Designing a minibinder against barstar

The target was the RNase (barnase) inhibitor barstar from Deinococcus humi.

Target sequence: MTARDKHLRFDLDARVMTTEKEFHSEIAGKMSFPSSYGGGMNALFDVLTDLAWFDFDSLEVNIQNSIFLLVDEPPELRRTLQEVLNDVSQYWSQPLELGEAWDHPAIEFKVTYAAYQLDLL

Starting binder sequence: MKRKVTLEELLEVMKKLGLNFIIRRRLVKRYARKGREITPEEAYEVMQDIWEIYNDGTITFEEFKEAVEEIAA

The predicted pose of the binder on its target:
């Protein structure tokens, strides 16, 4: 009998991720990306669809204070980031059964957004 | 009009062309973003993005394009 299902959760605060560079730095630190990670949206997709250094059956990334996410960047960059993260979720949701070492079962990879703490106003 | 190709077919093409393991893995995962079958045009778009970053000089973009079109014929 295997151990119970393992669920991982990572909380990222968008108040310190108002630029793309800050986002890559913060997520790399919180999720222990390899030291070879240089940032960029394609590298983000590659790393998030790998995650071989973790053992998990499901995973959640929660973006807190999300109204600040990439607020110092052009608006289309935030849409690109959200699209990449959605694509990562879609990738994991389908089993990969090619006979390769990097095959995997269907895994829930969920990104959630918590907008803002309104009590400050 | 070319038929769609499966991820398995694309992986085999890339192996026959001698693309390294890292490029093959990244191409397959990025193609999976588009579904389990993709058009040759979708494959060309993804390969162009990867070509500038990960190309190791093994093949040309045109050689990849020709190989995919042959399978999709």
């Amino acid at each position: 009998m295997t151990a119970r299902d393992k669920h991982l959760r990572f909380d990222l605060d968008a108040r310190v991720m108002t630029t793309e560079k800050e986002f890559h730095s913060e997520i790399a630190g919180k999720m222990s990306f390899p030291s070879s990670y240089g940032g960029g949206m394609n590298a983000l997709f590659d790393v998030l669809t790998d995650l071989a250094w973790f053992d998990f059956d499901s995973l959640e990334v929660n973006i807190q204070n999300s109204i600040f996410l990439l607020v110092d960047e052009p608006p289309e960059l935030r849409r690109t980031l959200q699209e990449v993260l959605n694509d990562v979720s879609q990738y994991w949701s389908q089993p990969l059964e090619l006979g390769e070492a990097w095959d995997h079962p269907a895994i829930e990879f969920k990104v959630t957004y918590a907008a803002y703490q309104l009590d400050l106003l | 009009m070319k038929r769609k190709v499966t991820l398995e077919e694309l992986l085999e093409v890339m192996k026959k062309l001698g693309l390294n393991f890292i490029i093959r893995r990244r191409l397959v995962k990025r193609y999976a973003r588009k579904g389990r079958e993709i058009t040759p045009e979708e494959a060309y778009e993804v390969m162009q993005d990867i070509w500038e970053i990960y190309n190791d000089g093994t093949i040309t973009f045109e050689e990849f394009k020709e190989a995919v079109e042959e399978i999709a014929a």

Every structure and outcome here reflects a computed prediction of the interface, and none was measured in a laboratory.

1. R26Q ranked lower than the starting design. Arg26, on the binder's second helix, had formed a salt bridge with target Asp46, and with glutamine there the binder could not be placed reliably. Glutamine is polar but neutral, so losing the positive charge opposite an acidic residue was a plausible cause.

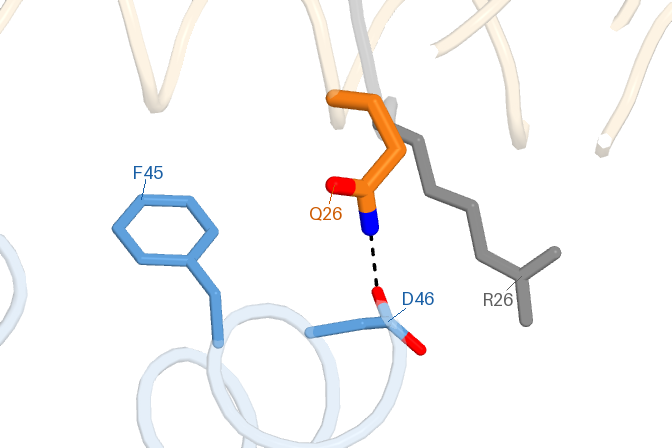
R26Q beside target Phe45 and Asp46, with the old side chain in gray, the new one in orange and the target's residues in blue. Throughout, dashed lines are the polar contacts of just the one model drawn; a bond that most other predictions lack is treated as absent in the text.

2. R26I/R36P/A73G was predicted to weaken binding. It removed the same salt bridge and replaced binder loop residue Arg36, which had hydrogen-bonded to the backbone of target Pro95. The binder's terminal Ala73 had no consistent partner. The modelled complex was uncertain, and no single swap could be blamed.

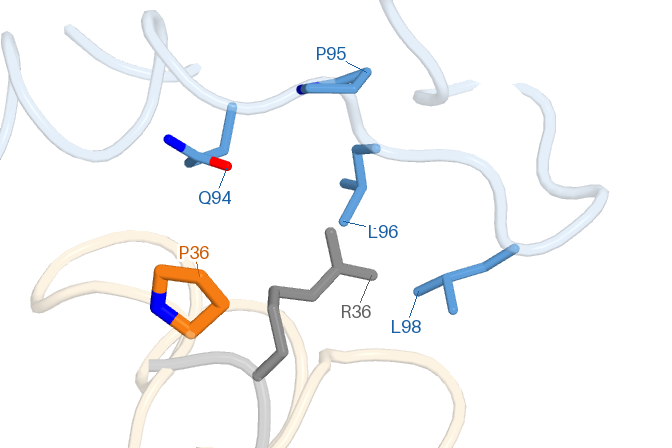
R36P overlaid on the earlier design's pose, near target Gln94, Pro95, Leu96 and Leu98.

3. L7D gave a poorer predicted binder. Leu7, on the binder's first helix, had only grazed target Leu96 and Leu98, yet the variant had no dependable placement. A carboxylate may have been unwelcome among these leucines, or it may have unsettled the binder's own helix.

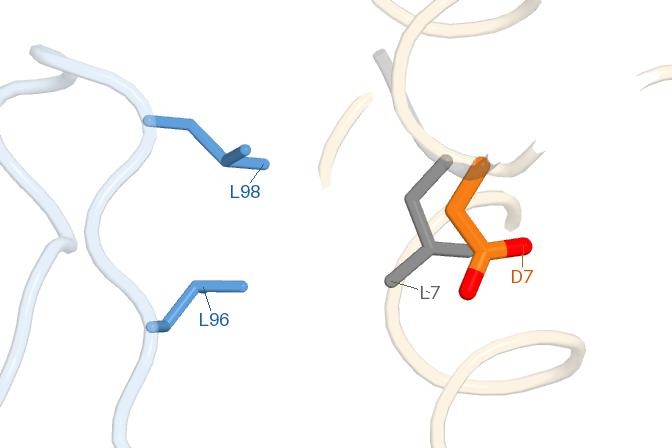
L7D with target Leu96 and Leu98.

4. F21Y/R25S/K29W was a predicted loss. On the binder's second helix, Phe21 and Arg25 had rested against target Trp102, while Lys29 had touched target Thr49 and Tyr91 and hydrogen-bonded to the Thr49 backbone. No clear arrangement emerged afterward. Serine may have been too short to reach Trp102, and tryptophan too bulky for the space beside Tyr91.

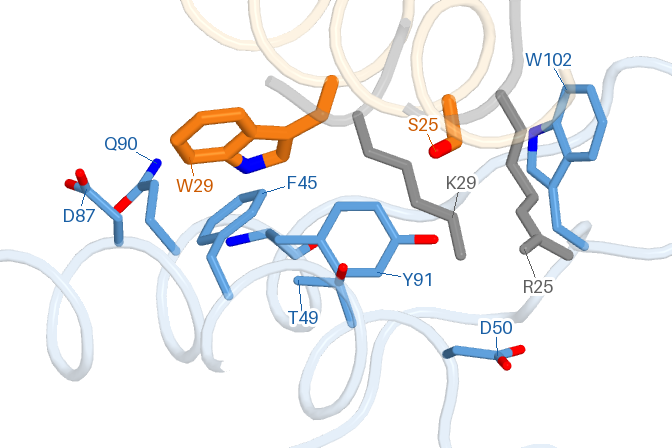
K29W and R25S among target residues including Thr49, Asp50, Tyr91 and Trp102.

5. A32S/R36N also ranked lower. Binder Ala32 had set its methyl group against target Tyr91, and Arg36 had reached the target backbone at Pro95. Serine's hydroxyl may have suited the aromatic ring less well, and asparagine has a shorter reach than arginine, but the new complex was too uncertain to confirm either idea.

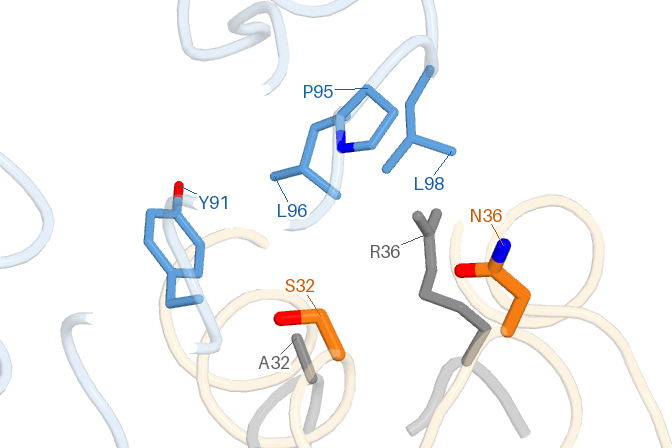
R36N and A32S near target Tyr91, Pro95, Leu96 and Leu98.

6. R33E/R36E was predicted to impair binding. Arg33, on the binder's second helix, had lain against target Phe45 and paired with target Asp87, while Arg36 had made its backbone hydrogen bond. Reversing both charges left the binder's position unresolved. Repulsion between the new Glu33 and Asp87 was a likely contributor.

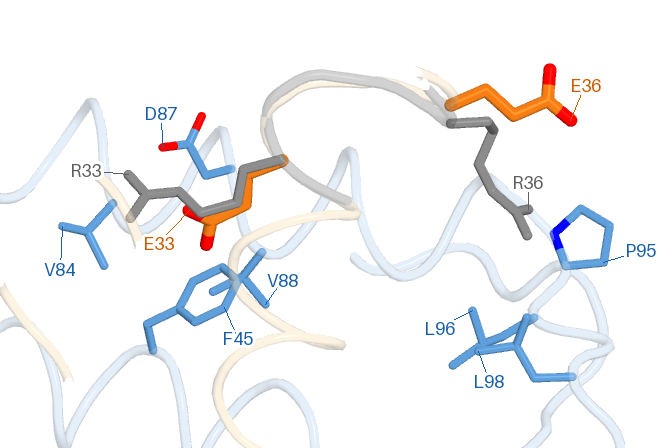
R33E and R36E superimposed on the earlier design's pose, with target Phe45, Asp87 and Pro95.

7. With R25M/R30T/R36M, the design became a poorer predicted binder. Arg30, on its second helix, had contacted target Asn42 and Phe45 and formed a salt bridge with Asp46. The other two arginines had met target Trp102 and Pro95. The variant could not be positioned with confidence, perhaps because it offered this acidic surface much less positive charge.

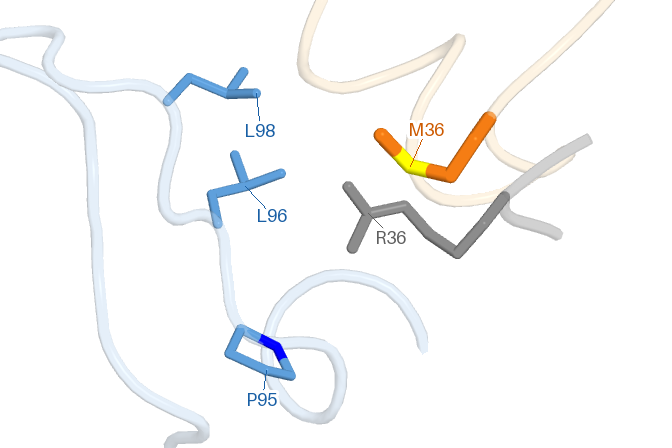
R36M beside target Pro95, Leu96 and Leu98.

8. K29N ranked higher than the starting design and became the current lead. Like lysine, binder Asn29 hydrogen-bonded to the backbone of target Thr49 and touched target Tyr91. It gave up close packing with Thr49 but added a hydrogen bond to Tyr91. A short amide that can both donate and accept hydrogen bonds probably fitted this spot better. Elsewhere, binder Leu11 reached target Trp102, and binder Arg25 settled against target Asp50, bonding to its backbone.

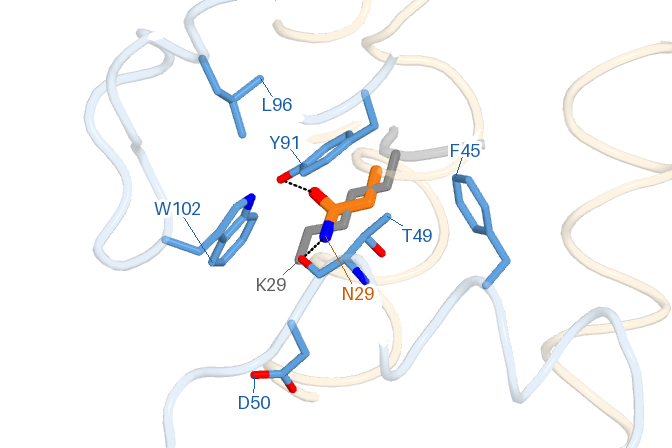
K29N with target Thr49, Asp50, Tyr91 and their neighbours.

9. L11N/R26K was predicted to strengthen binding, and both swaps were carried forward. On the binder's first helix, Leu11 had leaned on target Glu100 and Trp102, whereas Asn11 hydrogen-bonded to Glu100 and contacted target Leu98. Binder Arg26 had by then been touching target Asp46 and pairing with Asp50, but Lys26 only brushed Asp46. Binder Arg24 gained a salt bridge to Glu100 and contact with Trp102, and Asn29 closed against target Thr49, while binder Tyr54 lost a hydrogen bond to Asp46. Better polar partners for Glu100 may have outweighed the losses, though neither swap was tested alone.

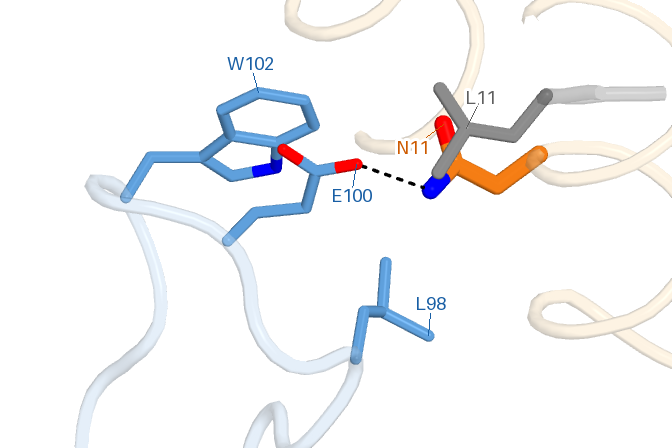
L11N near target Leu98, Glu100 and Trp102.

10. K16V/I53D/D56L brought a predicted gain and became the current lead. None of the three binder positions had held a regular contact with the target, and afterward only Asp53, on the third helix, lightly touched target Asn42. Neighbouring binder Tyr54 recovered its hydrogen bond to target Asp46. That suggested an indirect benefit, which could not be assigned to one swap.

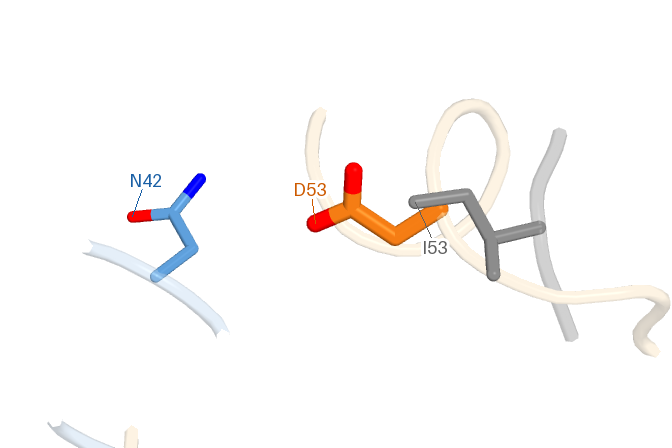
I53D beside target Asn42.

11. R25I/A32Y ranked far lower than the current lead. Binder Arg25 had been holding target Asp50 through both a salt bridge and a backbone hydrogen bond, while also lying against Trp102. An isoleucine side chain can make neither polar interaction, and tyrosine in place of the small Ala32 may have crowded target Tyr91. The variant had no trustworthy docked arrangement.

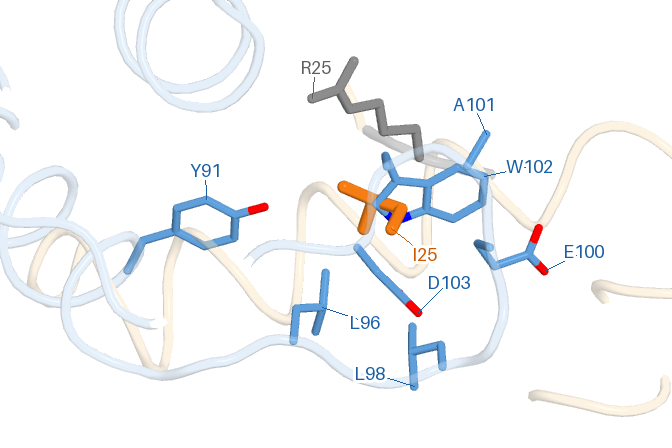
R25I laid onto the earlier design's pose, with target residues including Tyr91, Glu100 and Trp102.

12. R36P/K65M was a large predicted loss. Binder Arg36 had bonded to the backbone of target Pro95, whereas Lys65, on the fourth helix, had made no lasting contact. The binder's placement became uncertain. Proline may have distorted the loop as well as removing that bond, but an effect of Met65 could not be excluded.

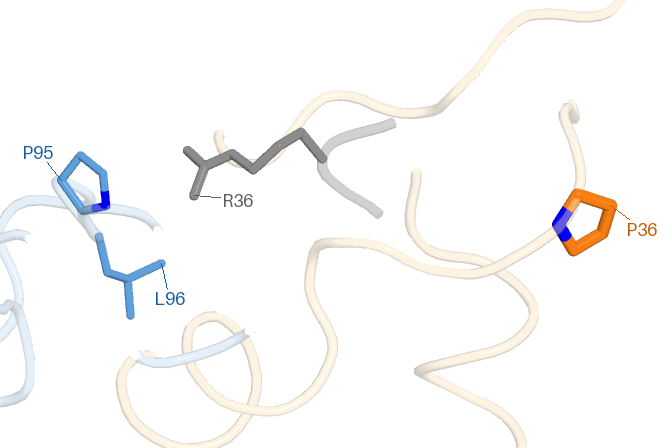
R36P overlaid on the earlier design's pose, beside target Pro95 and Leu96.

13. E8W/V28Y/R33H was predicted to weaken binding greatly. Binder Glu8 had touched target Leu98, Val28 had nestled among target Leu96, Leu98 and Trp102, and Arg33 had engaged target Phe45 and Asp87. The new contacts could not be established. Large rings may have overfilled the hydrophobic patch, and histidine, shorter and mostly neutral, was unlikely to preserve the salt bridge.

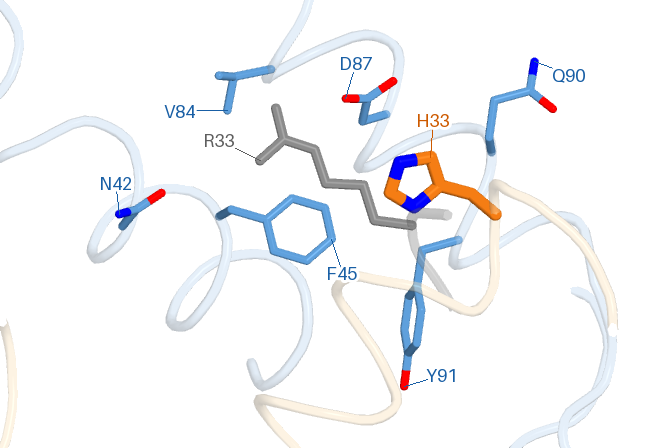
R33H among target residues including Phe45, Val84, Asp87 and Tyr91.

14. R25Y/R30L made a much poorer predicted binder. The two binder arginines had formed salt bridges with target Asp50 and Asp46, respectively, and without them no convincing complex emerged. Tyrosine and leucine still offered surface for packing, which suggested that bulk alone could not replace charge beside these aspartates.

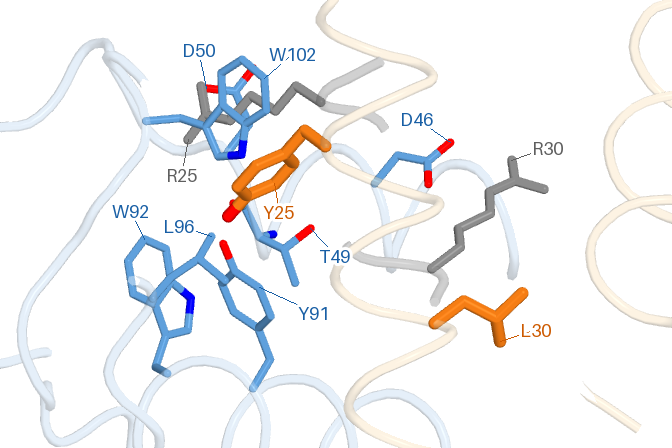
R25Y and R30L superimposed on the earlier design's pose, near target Asp46, Asp50 and Trp102.

15. F21E/N55G was predicted to improve binding and became the current lead. Binder Phe21 had contacted target Ala101 and Trp102. Glu21 kept the Trp102 contact but sat close to the like charge of target Glu100. Binder loop position 55 had no stable target contact before or after, and Arg36 lost its hydrogen bond to target Pro95. These contacts did not explain the gain, although they indicated that the Arg36 bond was dispensable.

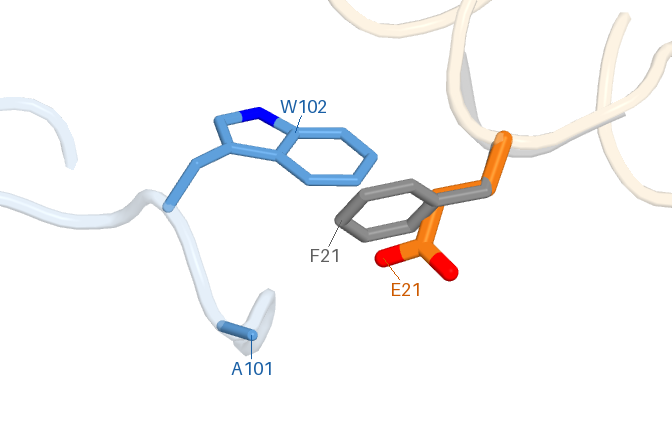
F21E with target Ala101 and Trp102.

16. L27I/A43L ranked far lower. Neither binder position, on the second and third helices respectively, engaged the target consistently before or after. Binder Arg36 even regained its bond to target Pro95 and touched Gln94, and Glu21 no longer lay close to target Glu100. The contacts therefore did not account for the loss; disturbed packing within the binder was one possibility.

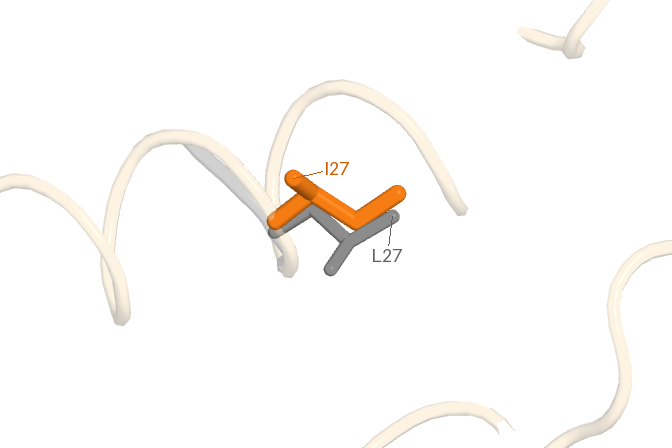
L27I, with no target residue close enough to be drawn.

17. K26I/L27I/T60S was predicted to impair binding severely. Binder Lys26 had rested against target Asp46, which Ile26 only skimmed, while position 27 and loop position 60 still lacked regular target contacts. Binder Arg25 lost its backbone bond to target Asp50, Val28 its contact with target Leu96, and Asn29 a hydrogen bond to target Thr49, although Arg36 bonded to target Pro95 again. Adjacent β-branched residues may have shifted the second helix. L27I also appeared in the previous variant, making it a suspect, but it was never tested alone.

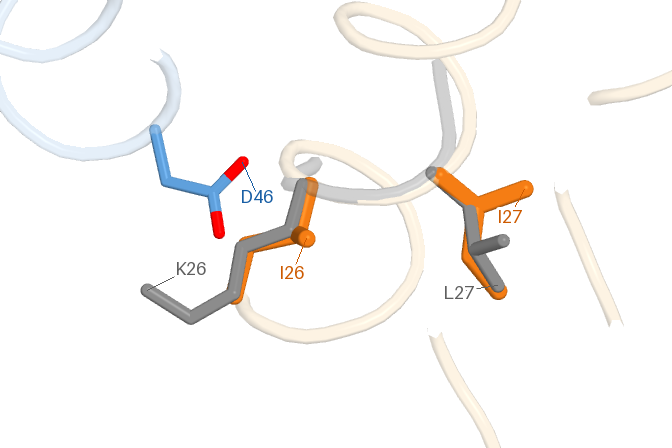
K26I and L27I with target Asp46.

The best design overall was variant 15, which ranked far higher than the start and had a confidently predicted interface. It carried L11N/K16V/F21E/R26K/K29N/I53D/N55G/D56L.

Final binder sequence: MKRKVTLEELNEVMKVLGLNEIIRRKLVNRYARKGREITPEEAYEVMQDIWEDYGLGTITFEEFKEAVEEIAA

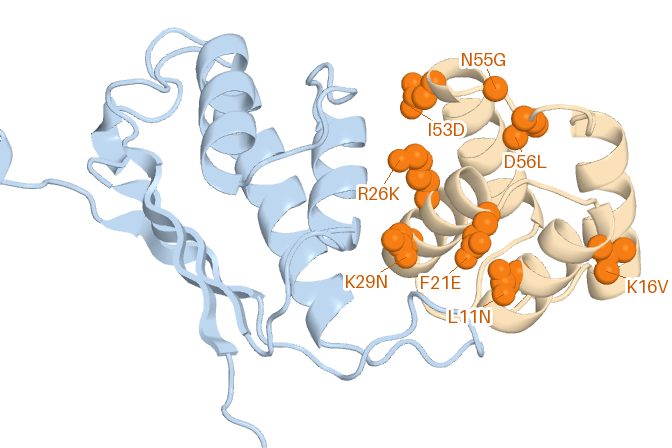
The whole final complex, with the target in pale blue, the binder in pale orange and the side chains that differ from the start as orange spheres.

Against this target, the predictions favored a positively charged second helix facing the acidic residues. Binder Arg24, Arg25, Arg30 and Arg33 paired with target Glu100, Asp50, Asp46 and Asp87, respectively, and each also lay against an aromatic ring, either Trp102 or Phe45. Binder Lys26 and Tyr54 added contacts with Asp46, while Asn11 and Lys15 gave Glu100 a hydrogen bond and a salt bridge.

Between the charges, the predictions favored compact binder side chains: valine at 28 against target Leu96 and Leu98, alanine at 32 against target Tyr91, and asparagine at 29 linking target Thr49 and Tyr91. That asparagine was the only gain traced to a single swap.

They disfavored variants that neutralized or reversed the charges at binder positions 25, 26, 30 and 33, put large rings at 28, 29 or 32, or placed aspartate at 7. Variants that replaced Leu27 or Arg36 also ranked lower, although neither residue contacted the target steadily in the final model. Most of these swaps came in groups, so the cautions apply more firmly to the combinations than to any one residue.